User: The target is KefF, the ancillary protein of a glutathione-regulated potassium-efflux system, from Marinilabiliaceae. The binder is a nanobody.

Target sequence: MTHLIIYAHPSEDSFSRQLVDRIKQCSEPLNTVIVRDLYAMDFNAVLKKEELNNLKKGIIAEDVDKEQAFVEDADLISVVYPLWWASFPAILKGYIDRVFSYGFAYRSGKNGMEGLLTGRAVVMHTSMGNSVSEDDQDNLLPNLTAIHGHEVFGFCDMDLMQHFFYPEIISATELEKEAFIENTVAYYKELFISERN

Starting nanobody: QVQLVESGGGLVQAGGSLRLSCAASGSISSINLYGWYRQAPGKQRDFLAVIFDLGVTAYADSVKGRFTISRDNAKNTAYLQMNSLKVEDTAVYYCAASTVYGISFPYWGQGTQVTVSS

This is the structural model for those sequences.
């Protein structure tokens, strides 16, 4: 199985970095693991008019074509990022804008738009600086999953398997961070068992 | 919308054992984790243990090997088995719960007193 990890955090010593390393470590014995560290790649996040015009002509930018090959070959995609302004970081949103393009991730069909990335599983990992109130658990978090998970990856006919939230991560103790990571690793181990059977 | 009620506290001799229970009620269909905390007089609230819905646990070093967290999802109840109790374990013990995958606890019980005598 091919496991793609799309990672967007500017700091090398972040919780997100630790999480990516542990996910990779538990996956590598069973899977081919590919990590796309968008900040380290200095990924160009801006979709420009010329690129839209080129797409109509079937011309794909070289950097986009490379990323599309990773997405296409993936069976499992993990997306790891901080929640900034109730959304993806700009670099990750730009990755989605440019890479998940018309003709690759979705197209027009007889019955409206249809997704083209069928059979690919997605797991989302969203770190947050703030605590999660009772109201956030009932409203904000389900809405983030609906908009960022279902309306983005579900629109492409991908299977959103789980959306993890990691609140209070700046003030979390090392014990709390380790508990988060161990729970996430347990989830992936269960997922890998299910995929082999 | 989740209510937590602790029970099982009381007075115990050093070296003894107690089992705390935390009964959850209300909108309980999505409790992903329970935690146990304690607070001694004049001190900050201390983390003790957490248990996730998949059975992953974590423990503070001060209680590891002596305390065991468990849960019974059919009864919507979490437990803290406390063995080899010390006078230093004297505190109010709090149950906490969350409906997300992560340690952030919006729901708390009122606490139960545990007193360990020498």
């Amino acid at each position: 199985m091919t496991h793609l990890i799309i990672y967007a955090h500017p700091s090398e010593d972040s919780f997100s970095r630790q999480l990516v390393d542990r996910i990779k470590q538990c996956s590598e014995p069973l899977n081919t693991v590919i990590v796309r560290d968008l900040y380290a790649m200095d990924f160009n996040a801006v979709l420009k008019k010329e690129e839209l015009n080129n797409l109509k002509k079937g011309i794909i930018a070289e950097d986009v074509d490379k990323e599309q090959a990773f997405v296409e070959d993936a069976d499992l995609i993990s997306v790891v990022y901080p929640l900034w302004w109730a959304s993806f970081p700009a670099i990750l949103k730009g990755y989605i804008d440019r890479v998940f393009s018309y003709g690759f991730a979705y197209r027009s069909g007889k019955n409206g738009m249809e997704g083209l990335l069928t059979g690919r599983a997605v797991v989302m990992h969203t770190s947050m600086g703030n605590s999660v109130s009772e109201d956030d658990q009932d409203n904000l978090l389900p809405n983030l999953t609906a908009i960022h998970g279902h309306e983005v990856f579900g629109f492409c006919d991908m299977d959103l398997m789980q959306h993890f939230f990691y609140p209070e991560i700046i003030s979390a103790t090392e014990l709390e961070k380790e508990a988060f990571i161990e729970n996430t690793v347990a989830y992936y181990k269960e997922l890998f068992i299910s995929e082999r059977n | 919308q989740v209510q937590l009620v602790e029970s099982g506290g009381g007075l115990v001799q050093a070296g003894g054992s107690l089992r705390l229970s935390c009964a959850a009620s209300g909108s309980i269909s999505s409790i992903n984790l329970y935690g146990w905390y304690r607070q001694a007089p004049g001190k900050q609230r201390d983390f003790l243990a957490v248990i996730f819905d998949l059975g992953v646990t974590a423990y503070a070093d001060s209680v590891k090997g002596r305390f065991t967290i468990s849960r019974d999802n059919a009864k919507n109840t979490a437990y803290l088995q406390m063995n080899s109790l010390k006078v230093e374990d004297t505190a109010v013990y709090y149950c906490a719960a969350s409906t997300v995958y992560g340690i952030s606890f919006p729901y708390w019980g009122q606490g139960t007193q545990v007193t360990v005598s020498s």

Where is the site?

Reply: It spans helical residues at 134–141 and 175–187, a strand at 162–166, and neighbouring loops. Numbering is sequential along each chain, with no antibody scheme, so residues numbered above 118 are always the target's. All structures and outcomes here are computed predictions, with no experiment behind them.

User: The first trial is Y101->V/I103->L/Y107->N, in the nanobody's CDR3. Y101 rests against target Q162 and F164, I103 against E176 and F180, and Y107 against E134. How well does this variant bind?

Reply: Probably better than before, so it becomes the parent sequence for further mutations. V101 keeps F164, L103 keeps both partners, and N107 hydrogen-bonds to E134 and Q137. Binder S104 gains contact with V132, while S98 loses its bond to Q137. The small amide may suit that polar patch, but no single mutation can take the credit.

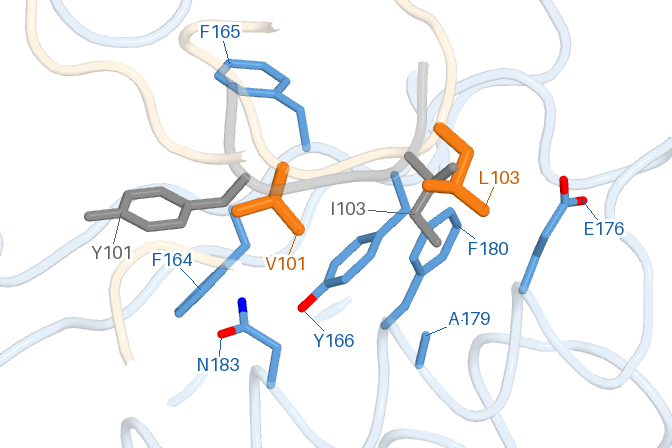
I103->L and Y101->V near target F164, E176 and F180, with old side chains gray, new ones orange and target residues blue. Throughout, dashed lines are the polar contacts of just the one model drawn; the description keeps to bonds found in a majority of the models.

User: Binder P106, also in CDR3, lies against target S133, E134 and Q137. Does P106->N reduce binding?

Reply: Yes, it is predicted to. N106 only grazes that patch. Binder Y37 gains a hydrogen bond to E176, but T99 loses its backbone bond to Q137, and S104 its bonds to V132 and E168. A polar side chain may settle poorly here, disturbing the loop.

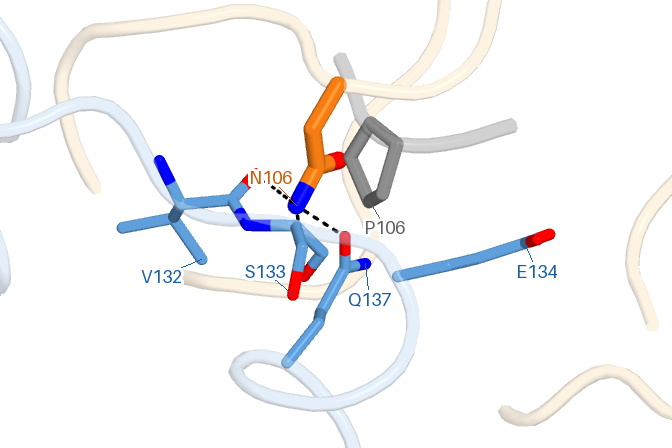
P106->N with target V132, S133, E134 and Q137.

User: In CDR2, L54 sits against target A186 and Y187. Tell me whether L54->W leaves binding better or worse than the parent sequence.

Reply: Far worse, by prediction. No reliable bound arrangement emerges, so new contacts cannot be read. Tryptophan may be too bulky for a spot on the helix that leucine fits.

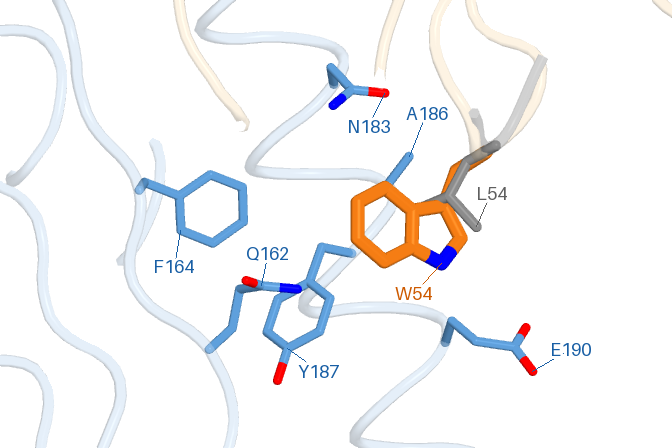
L54->W with target N183, A186 and Y187.

User: Binder L103 touches target E176 and F180. Is L103->K likely to hurt the interaction?

Reply: Yes, it likely does. K103 keeps both partners, reaches E168 and hydrogen-bonds to S171, so the contacts alone don't explain the decline. Confining a long, charged side chain beside F180 may cost more than those bonds return.

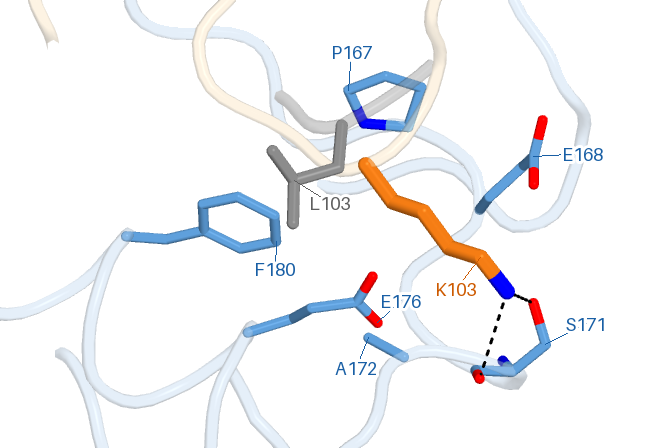
L103->K with target E168, S171, E176 and F180.

User: How well does the nanobody bind after P106->D, replacing the proline beside target S133, E134 and Q137?

Reply: Probably far less well than before, and its placement on the target becomes uncertain. Aspartate presumably shares asparagine's drawback as a polar residue, and adds a negative charge near E134.

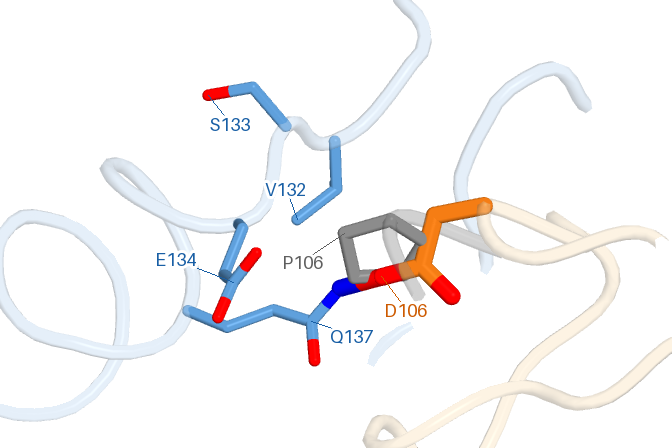
P106->D with target V132, S133, E134 and Q137.

User: Binder L54 contacts target A186 and Y187, V56 contacts E182 and N183, and L103 contacts E176 and F180. Does L54->I/V56->I/L103->E reduce binding?

Reply: Yes, predicted binding falls sharply, with no dependable docking position. Glutamate near E176 could be repelled, and the isoleucines could fit the helix poorly, but this trial cannot separate those effects.

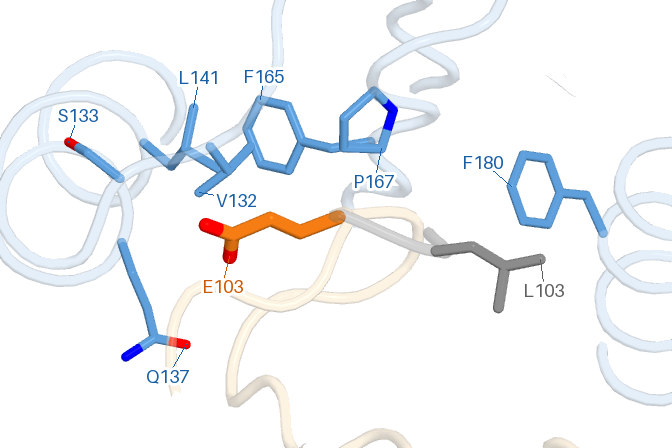
L103->E, with the variant laid onto the earlier design's pose, near target F165, P167 and F180.

User: Does L54->G, removing the side chain that meets target A186 and Y187, leave binding better or worse?

Reply: Much worse, as modelled. G54 makes no lasting contact, and new hydrogen bonds from binder V2 to E134 and S98 to Q137 don't compensate. Since tryptophan also fares badly, this spot seems to need a nonpolar side chain of about leucine's size.

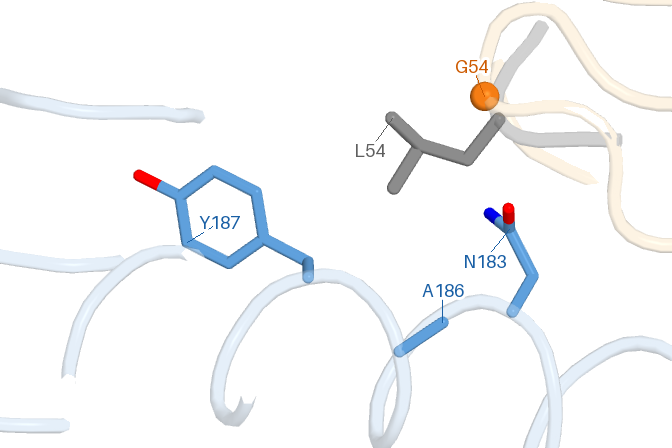
L54->G with target N183, A186 and Y187.

User: Binder N107 hydrogen-bonds to target E134 and Q137. Is N107->W likely to hurt?

Reply: Yes, it likely weakens binding. W107 leans on E134 and hydrogen-bonds to it, but loses the bond to Q137. A compact amide, able to both donate and accept hydrogen bonds, may suit this polar pair better than a large ring.

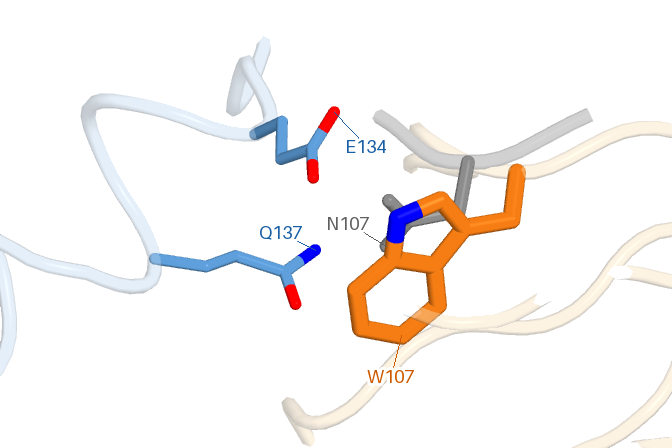
N107->W with target E134 and Q137.

User: In CDR3, V100 nestles against target L141. After V100->K, how well does the nanobody bind?

Reply: Probably far less well, and the prediction cannot place it with confidence. Lysine would bring a charge onto a hydrophobic patch, likely giving up surrounding water with no partner in return.

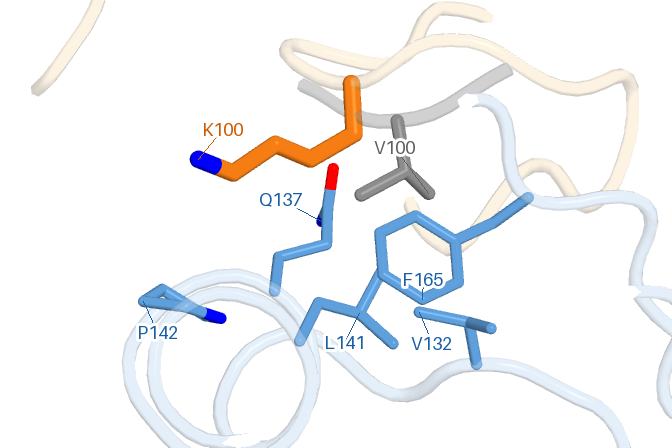
V100->K with target V132, Q137, L141 and F165.

User: V56, in CDR2, lies along target E182 and N183. Does V56->P reduce binding?

Reply: Yes, a steep drop is predicted, leaving no trustworthy model of the complex. Proline restricts the backbone and lacks an amide hydrogen, so it may distort the loop that also carries binder F52 and L54.

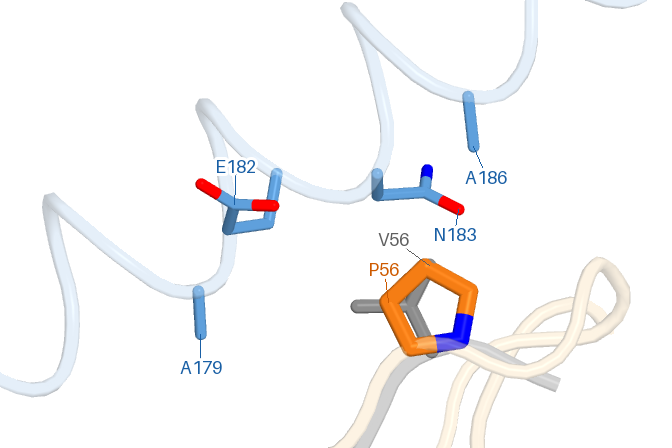
V56->P with target A179, E182, N183 and A186.

User: Binder G102 brushes target F165, P167 and F180, L103 meets E176 and F180, and P106 meets S133, E134 and Q137. Is G102->V/L103->N/P106->D better or worse than the parent sequence?

Reply: It is predicted to be far worse, with no convincing bound position. P106->D does comparable damage alone and could account for this, so little can be concluded about the other two mutations.

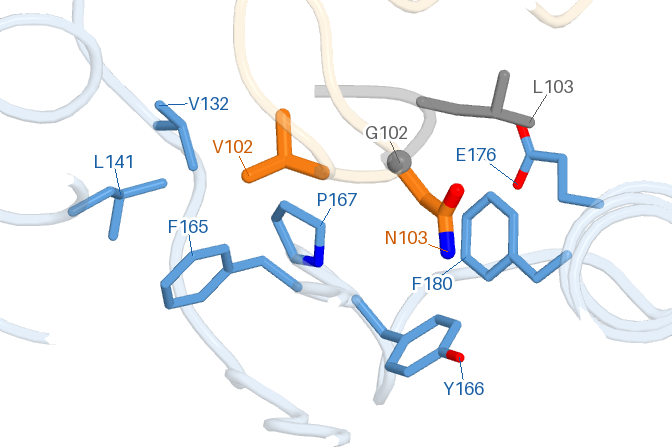
L103->N and G102->V, with the variant laid onto the earlier design's pose, near target F165, P167 and F180.

User: Is L103->G likely to hurt, given leucine's contacts with target E176 and F180?

Reply: No, it should actually help, and this variant becomes the parent sequence. G103 forms a backbone-to-backbone hydrogen bond with target F165. Binder V100 now reaches F165 too, V101 meets Q162, and framework Y37 hydrogen-bonds to E176, although S104 loses its links to V132 and E168. Shedding the side chain seems to let CDR3 lie closer along the target strand.

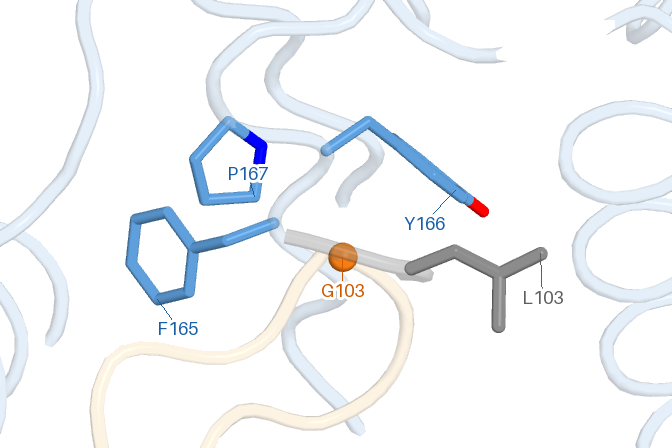
L103->G, with the old binder laid onto the new pose, beside target F165, Y166 and P167.

User: Binder G103 now bonds to the backbone of target F165. How well does the nanobody bind after G103->R?

Reply: Probably much less well. R103 forms salt bridges with E168 and E176 and touches A172 and F180, but the backbone bond disappears. Binder V101 also loses Q162, and N107 its packing against E134. Lying close to the strand appears to matter more than pairing charges.

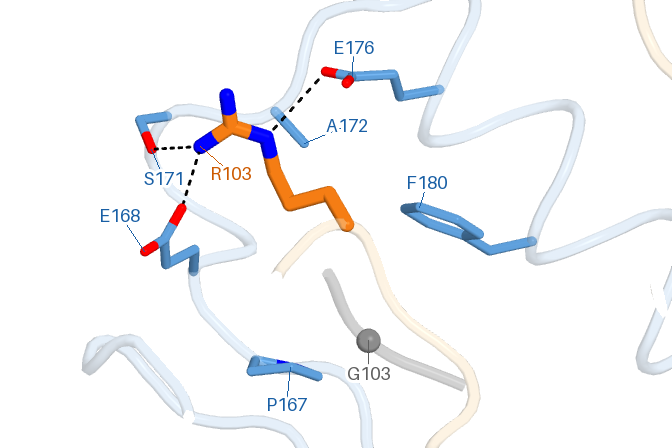
G103->R, with the old binder laid onto the new pose, near target E168, A172, E176 and F180.

User: In this parent sequence, S104 only skims target P167, E168 and F180. Does S104->K reduce binding?

Reply: Yes, greatly, according to the prediction. K104 touches E168 and makes a salt bridge with E176, contacts that don't explain the loss. As at 103, a long, positive side chain brings no net benefit near these glutamates, perhaps because the loop needs small residues here.

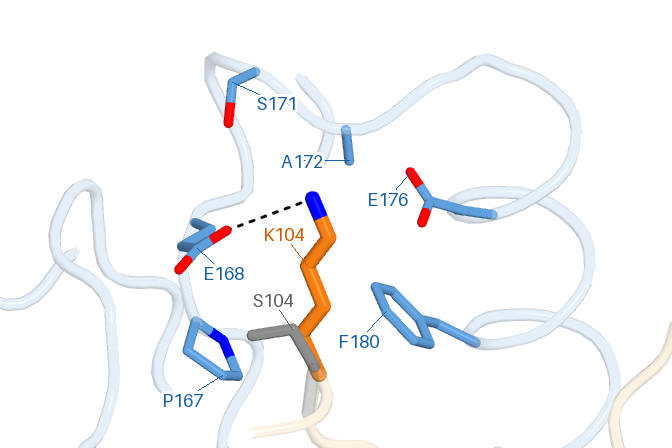
S104->K with target P167, E168, E176 and F180.

User: Binder P106 now makes just glancing contact with target V132, S133, E134 and Q137. Does P106->L leave binding better or worse?

Reply: Far better, by prediction, and the mutation joins the parent sequence. L106 packs against V132 and Q137. Binder S104 gains a hydrogen bond to the P167 backbone and F47 reaches E176, while T99 loses its contacts with Q137. Leucine probably fills a nonpolar space that proline scarcely reaches, consistent with the poorer showing of asparagine and aspartate in the earlier parent sequence.

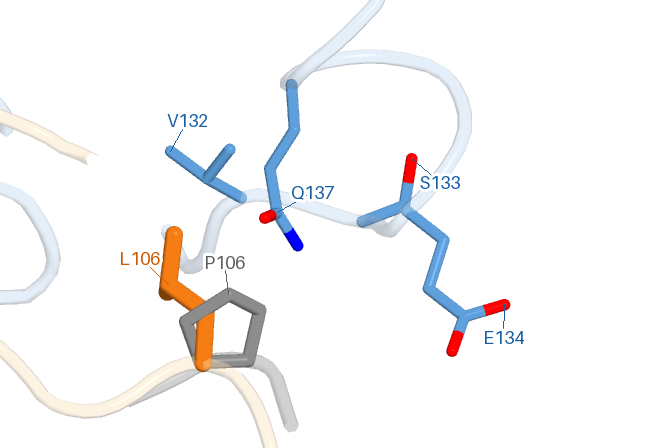
P106->L with target V132, S133, E134 and Q137.

User: Binder L54 touches target A186 and Y187, V100 touches L141 and F165, and G103 bonds to the F165 backbone. Is L54->I/V100->I/G103->L likely to hurt?

Reply: Yes, it likely hurts badly. I54 loses Y187, I100 trades F165 for Q137, and L103 meets E176 and F180 in place of the backbone bond. Binder A58 gains A179, but V101 loses Q162 and S104 its bond to P167. Restoring leucine at 103 plausibly contributes, given the earlier comparison with glycine, though each mutation's share is unknown.

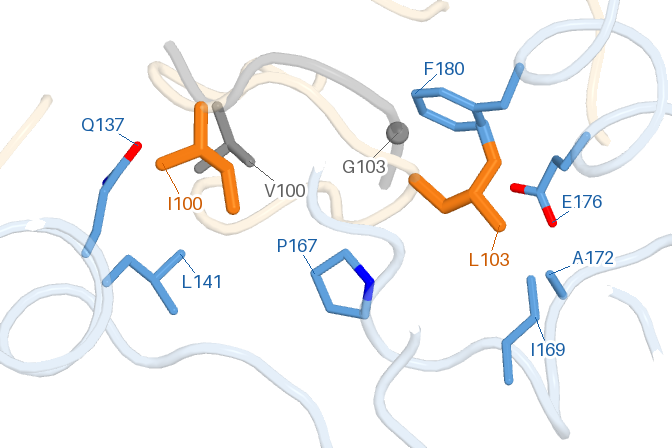
G103->L and V100->I with target Q137, L141, E176 and F180.

User: Which design is best overall?

Reply: The one carrying Y101->V/I103->G/P106->L/Y107->N relative to the start. It is predicted to bind far better than the starting nanobody, with a confidently modelled interface.

Final nanobody: QVQLVESGGGLVQAGGSLRLSCAASGSISSINLYGWYRQAPGKQRDFLAVIFDLGVTAYADSVKGRFTISRDNAKNTAYLQMNSLKVEDTAVYYCAASTVVGGSFLNWGQGTQVTVSS

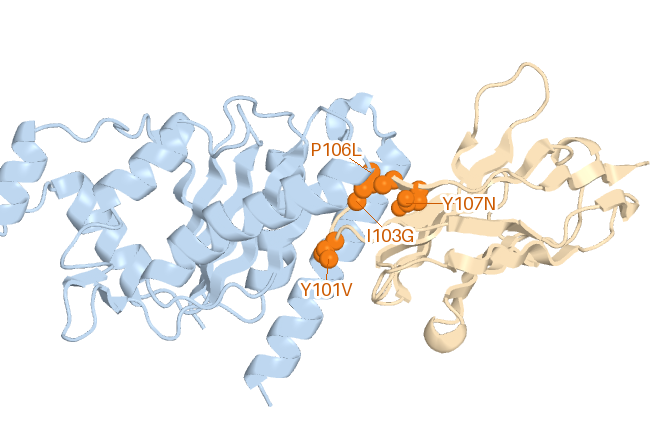
The whole final complex, with the target pale blue, the binder pale orange and side chains that differ from the start as orange spheres.

User: What does this target want from a binder?

Reply: The predictions favor a CDR3 lying close along the target strand, with V101 and a glycine at 103 both bonding to the F165 backbone, and a small serine at 104 beside P167. Nonpolar side chains flank this stretch: valine at 100 against L141 and F165, and leucine at 106 against V132 and Q137. Asparagine is preferred to tryptophan at 107, though it makes no steady contact in the final model.

Along the target helix, they favor leucine at 54 on A186 and Y187, and valine at 56 on E182 and N183. Binder F52, F47 and Y37 also meet this helix, but no trial varies them.

They disfavor lysine at 100, asparagine or aspartate at 106, proline at 56, and tryptophan or glycine at 54. Long, positive side chains at 103 or 104 are also best avoided: even with salt bridges to the target's glutamates, predicted binding falls.